# Reshaping a minibinder against a RelE/ParE family toxin

The target was a bacterial RelE/ParE family toxin from a type II toxin-antitoxin system.

Target sequence: MAYKIEWDIRAYRELKEINNKDAVRILNAVNKLYKQPYVSGEPLEGKFKGKYRMRVGDYRVIYWVKEDEKTVYIISVGHRKDIYR

Starting binder sequence: SMDKKELLKDLSPEDRKLAKKMFKKAEKYKISESDVLVAILVFLVAREKGAYISMHPTPDGRFRSEVYPKKPSDEEIIKEFEKFLKELEKKQ

Co-folded model of the target and the binder:
């Protein structure tokens, strides 16, 4: 069973600040979420409970899974130093 | 930041030909080169998985991608890409 991927426009626009090779690596990793979103990332705690983090080199992808809609929402993409802003 | 020359340099001959057509289609729209570059990457990466991708804006300002298990033709990709550019232009 496959999930749909939705991008927050802010997360989509964050890709513009990333070099081509890293952006491709991030997109390939995000595309893996179609099948196994709960395994591909790690769950977050505290105020981010219910969200997941996927590591791609020095970058982090924050997402949440709406199981009732079979949809993965990409909330943010950024360098590990900047991701929680 | 993304760079057009770097993107084209790293593509296969087939993907480069497709990307050049996509860039030409994008000239019709008032969209920044950086937005066009990101869109092209999204579509080409999905195609690499052998998938047809459709990108739709949602009312809350997101873009939904849907993956179909059929490898798209270049014409199908360009058609969907142009639809996405029209929607992206509206949201500027």
């Amino acid at each position: 069973m496959a999930y749909k991927i939705e991008w927050d426009i802010r997360a989509y626009r964050e890709l513009k600040e990333i070099n081509n090779k890293d952006a491709v690596r991030i997109l390939n990793a995000v595309n893996k979420l179609y099948k196994q979103p709960y395994v591909s990332g790690e769950p977050l705690e505290g105020k981010f409970k219910g969200k997941y983090r996927m590591r791609v080199g020095d970058y982090r992808v924050i997402y949440w899974v709406k199981e009732d809609e079979k949809t993965v929402y990409i909330i943010s993409v950024g360098h590990r130093k900047d991701i929680y802003r | 930041s993304m760079d057009k020359k770097e993107l084209l340099k790293d593509l296969s001959p087939e993907d480069r030909k497709l990307a050049k057509k996509m860039f030409k289609k994008a000239e019709k729209y008032k969209i920044s080169e950086s937005d066009v570059l990101v869109a092209i990457l999204v579509f080409l990466v999905a195609r690499e998985k052998g998938a047809y991708i459709s990108m739709h804006p949602t009312p809350d300002g997101r873009f939904r991608s849907e993956v179909y298990p059929k490898k798209p033709s270049d014409e199908e990709i360009i058609k969907e890409f142009e639809k996405f550019l029209k929607e992206l232009e509206k949201k500027q």

Every structure and every effect on binding described here was computed by a predictive model, not measured.

## The strand pairing and the binder's N-terminal region

The first mutant changed binder Asp3 to Gly and Arg64 to Gln. Asp3, in the opening loop, had a backbone hydrogen bond with target Asn20. Arg64, on the second strand, lay against target Lys4 and formed a salt bridge with target Glu6. Predicted binding was much weaker than for the starting design, and the binder could not be placed reliably. Glycine may have loosened the loop, and neutral glutamine cannot form a salt bridge.

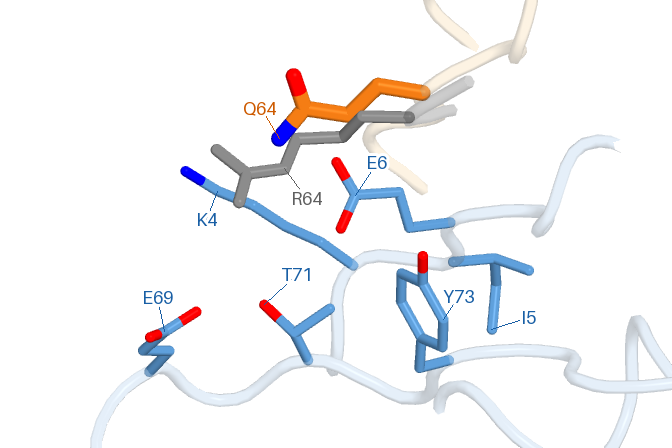
Arg64 to Gln near target Lys4 and Glu6, with the old side chain gray, the new one orange and target residues blue. Here and below, any dashes link polar atoms that lie close in one sampled model; only those that persist from model to model count as bonds in the text.

With the starting design still the current lead, binder Asp3 to Gln was paired with Gly61 to Met, at a strand position that grazed target Ile9. Predicted affinity decreased. The resulting complex was too uncertain for its contacts to explain why.

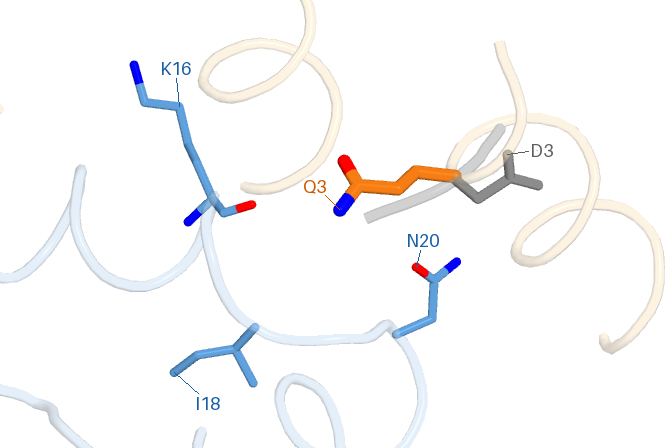
Asp3 to Gln, overlaid on the earlier pose, beside target Lys16, Ile18 and Asn20.

Next came binder Leu7 to Gln and Arg62 to Glu. Leu7, in the first helix, just reached target Asn20, while Arg62, on the second strand, rested on target Trp7, Asp8 and Tyr73. This mutant was a far poorer predicted binder, with no dependable placement. The charge reversal probably put an acid near target Glu6 and Asp8, although the loss of leucine may also have mattered.

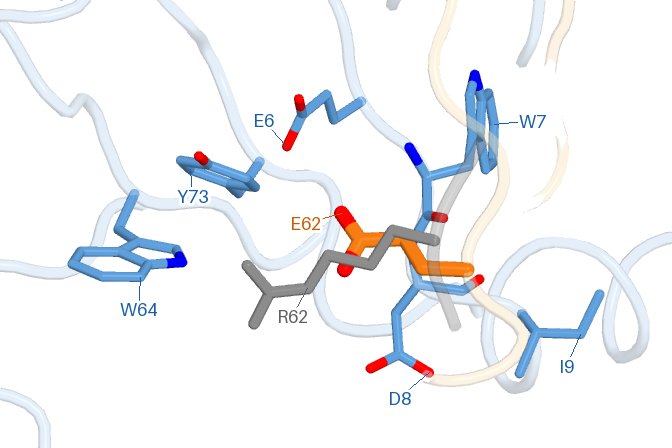
Arg62 to Glu, overlaid on the earlier pose, among target Glu6, Trp7, Asp8 and Tyr73.

Binder Met2 to His was tested with Phe84 to Trp. Met2 touched target Leu15 and Asn20 and shared a backbone hydrogen bond with target Ile18. Phe84, in the fourth helix, met target Tyr12. Predicted binding was reduced, and the new contacts were uncertain. Histidine may have fitted less well than flexible, nonpolar methionine, or tryptophan may have been too bulky.

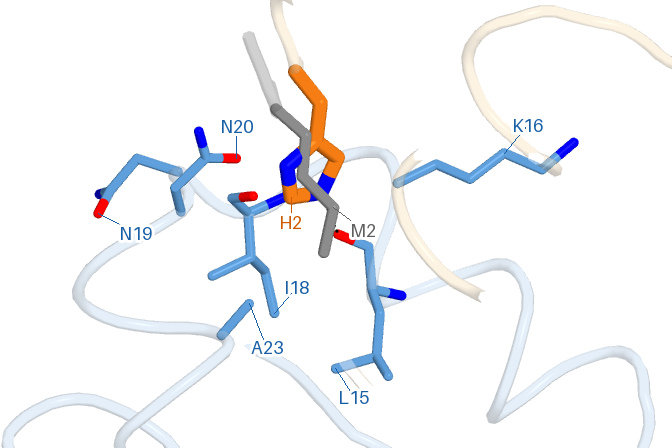
Met2 to His near target Leu15, Ile18 and Asn20.

Two substitutions that preserved charge followed, binder Asp10 to Glu and Lys49 to Arg. Asp10 had marginal contact with target Lys21, and the loop residue Lys49 leaned on target Asn31. Predicted binding was weaker, with no clear docking arrangement. Keeping the charges was not enough, which suggests that size or shape mattered at one or both sites.

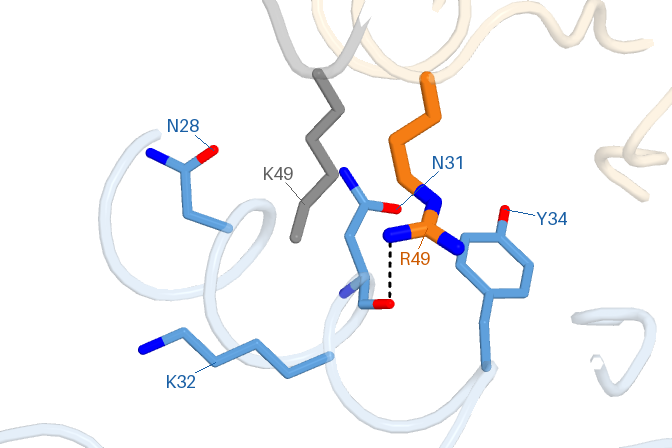
Lys49 to Arg beside target Asn28, Asn31, Lys32 and Tyr34.

## The target strand from Lys4 to Asp8

Another mutant combined binder Met2 to Lys, beside target Leu15 and Asn20, with Arg62 to Asp, over target Trp7, Asp8 and Tyr73. Predicted affinity decreased sharply, and no trustworthy complex emerged. As with glutamate at position 62, repulsion from the target's acids was plausible, but a new charge near nonpolar target Leu15 could have contributed.

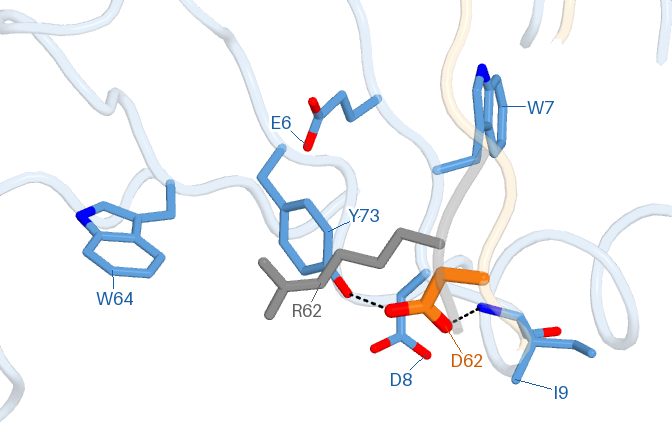
Arg62 to Asp with target Glu6, Trp7, Asp8 and Tyr73.

Binder Arg62 to Lys was then made alone, at the same contact with target Trp7, Asp8 and Tyr73. The result was a poorer predicted binder whose position was unresolved. Positive charge was apparently insufficient. Arginine's flat guanidinium group offers more packing surface and more hydrogen bond donors than the amine of lysine.

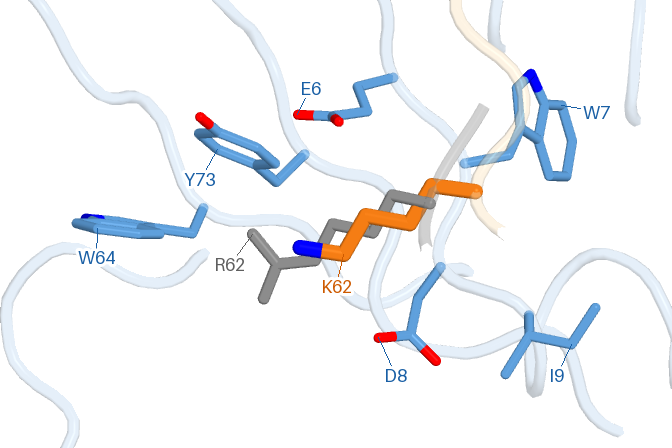
Arg62 to Lys near target Trp7, Asp8 and Tyr73.

Binder Glu66 to Val and Phe84 to Ile were introduced together. Glu66, on the second strand, had lain against target Lys4, and Phe84 against target Tyr12. Predicted binding was much stronger, and this mutant became the current lead.

Neither new side chain kept a consistent hold on the target. Elsewhere, binder Asp35 gained packing and a hydrogen bond with target Tyr12, and binder Ile53 met target Asn31. Binder Val45 left target Leu27, and binder Ser65 lost hydrogen bonds to target Tyr34 and the backbone of target Ile5. The benefit was probably indirect: valine suits a strand, and removing the phenyl ring may have let Asp35 approach Tyr12. Neither substitution was tested alone.

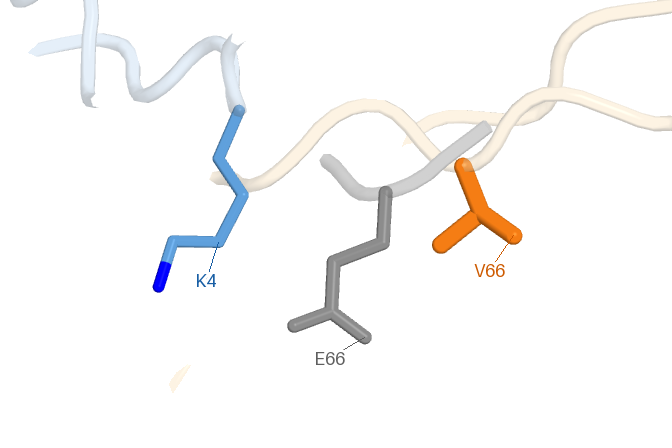
Glu66 to Val beside target Lys4.

## The target's helical face

On this new background, binder Asp3 to Asn was combined with Val38 to Ser. Asp3 still had its backbone hydrogen bond with target Asn20, and Val38, in the third helix, nestled against target Tyr12 and Lys16. Predicted binding was greatly reduced, leaving the geometry in doubt. Small, polar serine probably covered the tyrosine ring and the lysine's carbon chain poorly, though its effect could not be separated from that of Asn3.

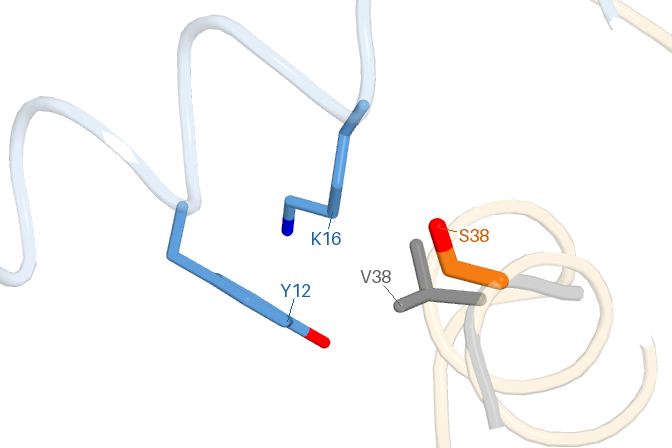
Val38 to Ser, overlaid on the earlier pose, with target Tyr12 and Lys16.

The single substitution Asp10 to Met altered a binder residue that only brushed target Lys21. Predicted affinity increased, and Met10 joined the current lead. The methionine settled against target Asn20 and Val24, while binder Glu48 gained contact with target Asn31. A longer, nonpolar side chain seemed to reach a surface that suited an acid poorly, consistent with the earlier mutant carrying Glu10.

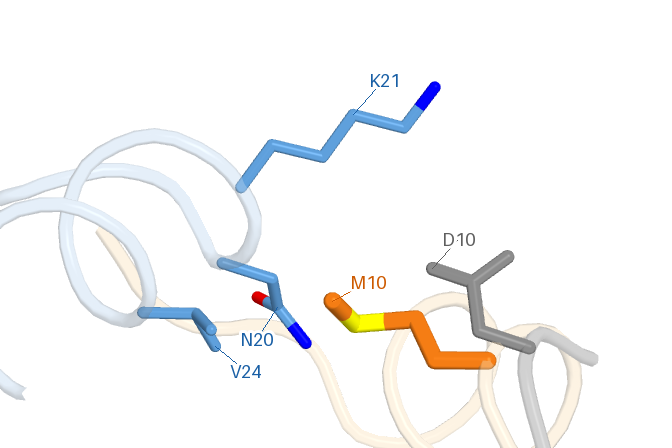
Asp10 to Met near target Asn20, Lys21 and Val24.

Binder Leu7 to Lys was next paired with Ile53 to Thr. Leu7 lay at the fringe of target Asn20, and Ile53, on the first strand, pressed against target Asn31. Predicted binding was far weaker, and the model gave no reliable arrangement. Both substitutions made hydrophobic positions more polar, which may have disturbed the binder's own packing as well as the interface.

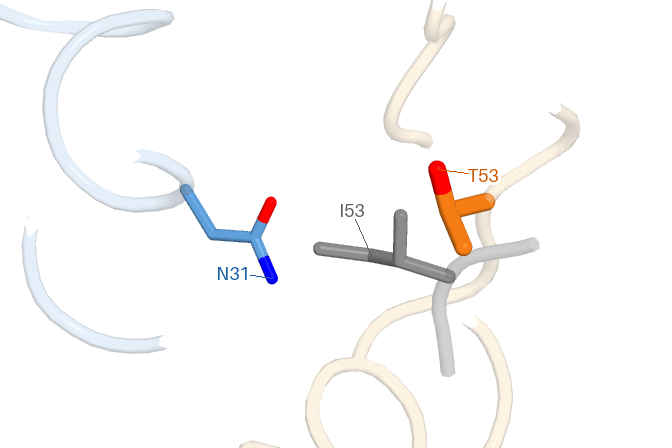
Ile53 to Thr beside target Asn31.

## Around target Glu6 and Tyr73

The following mutant carried binder Asp35 to Met and Arg62 to Tyr. Asp35 touched and hydrogen bonded to target Tyr12 and formed a salt bridge with target Lys16. In the current lead, Arg62 had a salt bridge with target Glu6 and both packing and a hydrogen bond with target Tyr73, despite the nearby positive charge of target Lys66. Predicted affinity decreased steeply. No new contacts could be trusted, but losing both salt bridges was a likely cause.

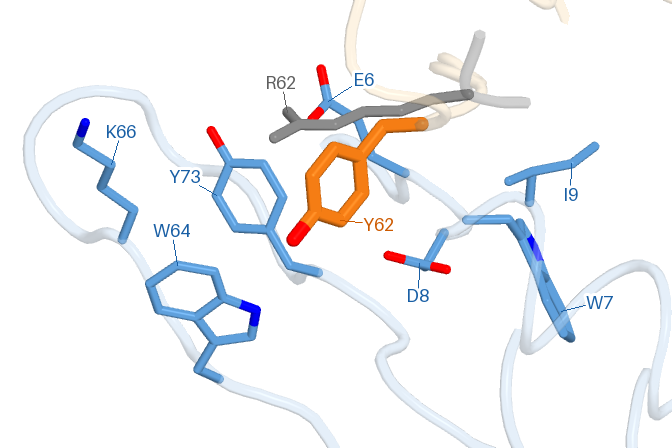
Arg62 to Tyr among target Glu6, Lys66 and Tyr73.

Binder Arg62 to Leu changed only the partner of target Glu6 and Tyr73. It gave a much poorer predicted binder. Leucine did fit against target Glu6, Trp7, Asp8 and Tyr73, and binder Leu41 and Val45 gained contact with target Leu27. However, the arginine's salt bridge and hydrogen bond were gone, as was the backbone bond between binder Met2 and target Ile18. Nonpolar contact apparently could not replace the polar bonds at this site.

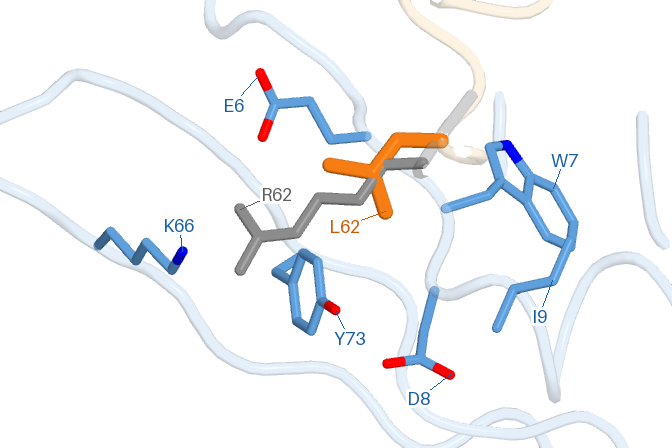
Arg62 to Leu with target Glu6, Trp7, Asp8 and Tyr73.

## The binder's third helix and second strand

Binder Val38 to Trp and Val45 to Trp enlarged two helix residues, the former facing target Tyr12 and Lys16 and the latter target Val24. Predicted binding was reduced by a wide margin, with no well-defined complex. One or both indole rings were probably too large for the space between the helices.

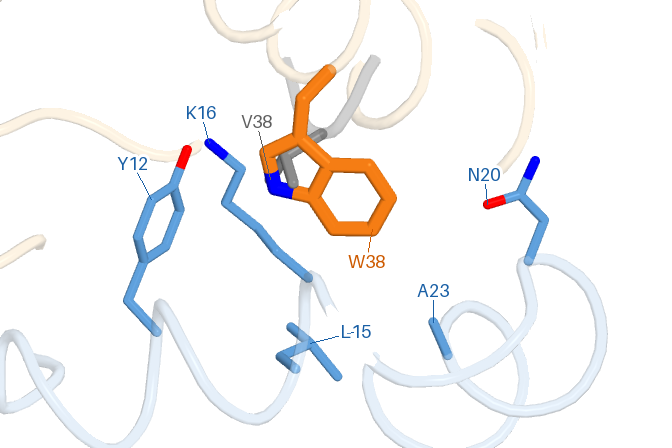
Val38 to Trp near target Tyr12, Leu15 and Lys16.

Binder Val38 to Leu, again facing target Tyr12 and Lys16, was combined with Ala46 to Ser, at a loop position touching target Leu27. Predicted binding was improved, and both substitutions entered the current lead.

Leu38 kept the valine's partners and also reached target Leu15, while Ser46 stayed against target Leu27. Binder Leu41 met target Asn20, binder Phe63 met target Ile9, and binder Arg47 gained a backbone hydrogen bond with target Asn31. In exchange, binder Met2 let go of target Leu15 and Ile18, and binder Met10 left target Val24. Leucine may have filled the space better than valine or serine without the bulk of tryptophan, but Ser46 could also have contributed.

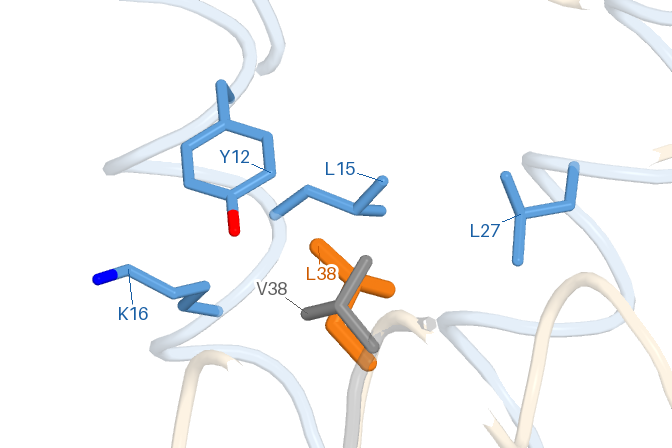
Val38 to Leu with target Tyr12, Leu15, Lys16 and Leu27.

Binder Arg62 to Ser shortened the side chain that bonded to target Glu6 and Tyr73. Predicted binding was weaker, so the current lead kept arginine. Serine made only glancing contact with target Glu6 and Trp7. Binder Asp60 no longer sat near the like charge of target Glu6, but binder Arg47 lost its bond to target Asn31 and binder Val67 left target Tyr34. As with the other replacements here, the missing guanidinium group was the likeliest explanation.

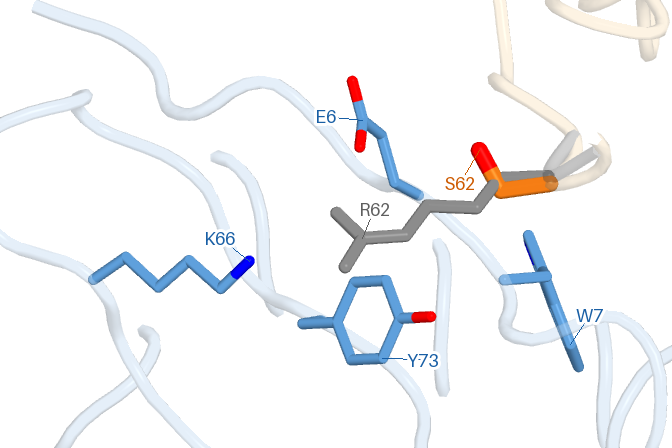
Arg62 to Ser near target Glu6, Trp7, Lys66 and Tyr73.

## The whole interface

The best design carried Asp10 to Met, Val38 to Leu, Ala46 to Ser, Glu66 to Val and Phe84 to Ile. Its predicted binding was much stronger than that of the starting design, and its interface was modelled with confidence.

Final binder sequence: SMDKKELLKMLSPEDRKLAKKMFKKAEKYKISESDVLLAILVFLVSREKGAYISMHPTPDGRFRSVVYPKKPSDEEIIKEFEKILKELEKKQ

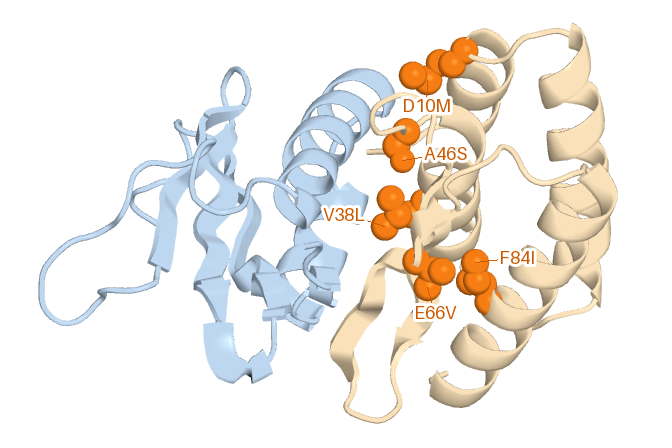
The final complex, with the target pale blue, the binder pale orange and the side chains that differ from the start as orange spheres.

Against this target, the predictions favored a binder that joined strand pairing to helix packing. The backbones of binder Phe63 and Ser65 paired with target Trp7 and Ile5. Beside them, binder position 62 was best served by arginine, which bonded to target Glu6 and Tyr73 and outperformed lysine, leucine and serine in single substitutions.

On the helical face, the favored design kept binder Asp35 as a polar partner for target Tyr12 and Lys16. Nearby were medium-sized nonpolar side chains: binder Leu38 against target Tyr12, Leu15 and Lys16, and binder Met10, Leu41, Val42 and Val45 across target Asn20, Val24 and Leu27. Valine at binder position 66 and isoleucine at 84 were favored as a pair, without steady target contact.

The predictions argued most clearly against replacing binder Arg62. Less certainly, because these substitutions came in pairs, they disfavored acids at that position, removing the charge of binder Asp35 or Arg64, altering binder Met2 or Asp3, polar residues at binder positions 7, 38 and 53, and tryptophan at 38, 45 or 84.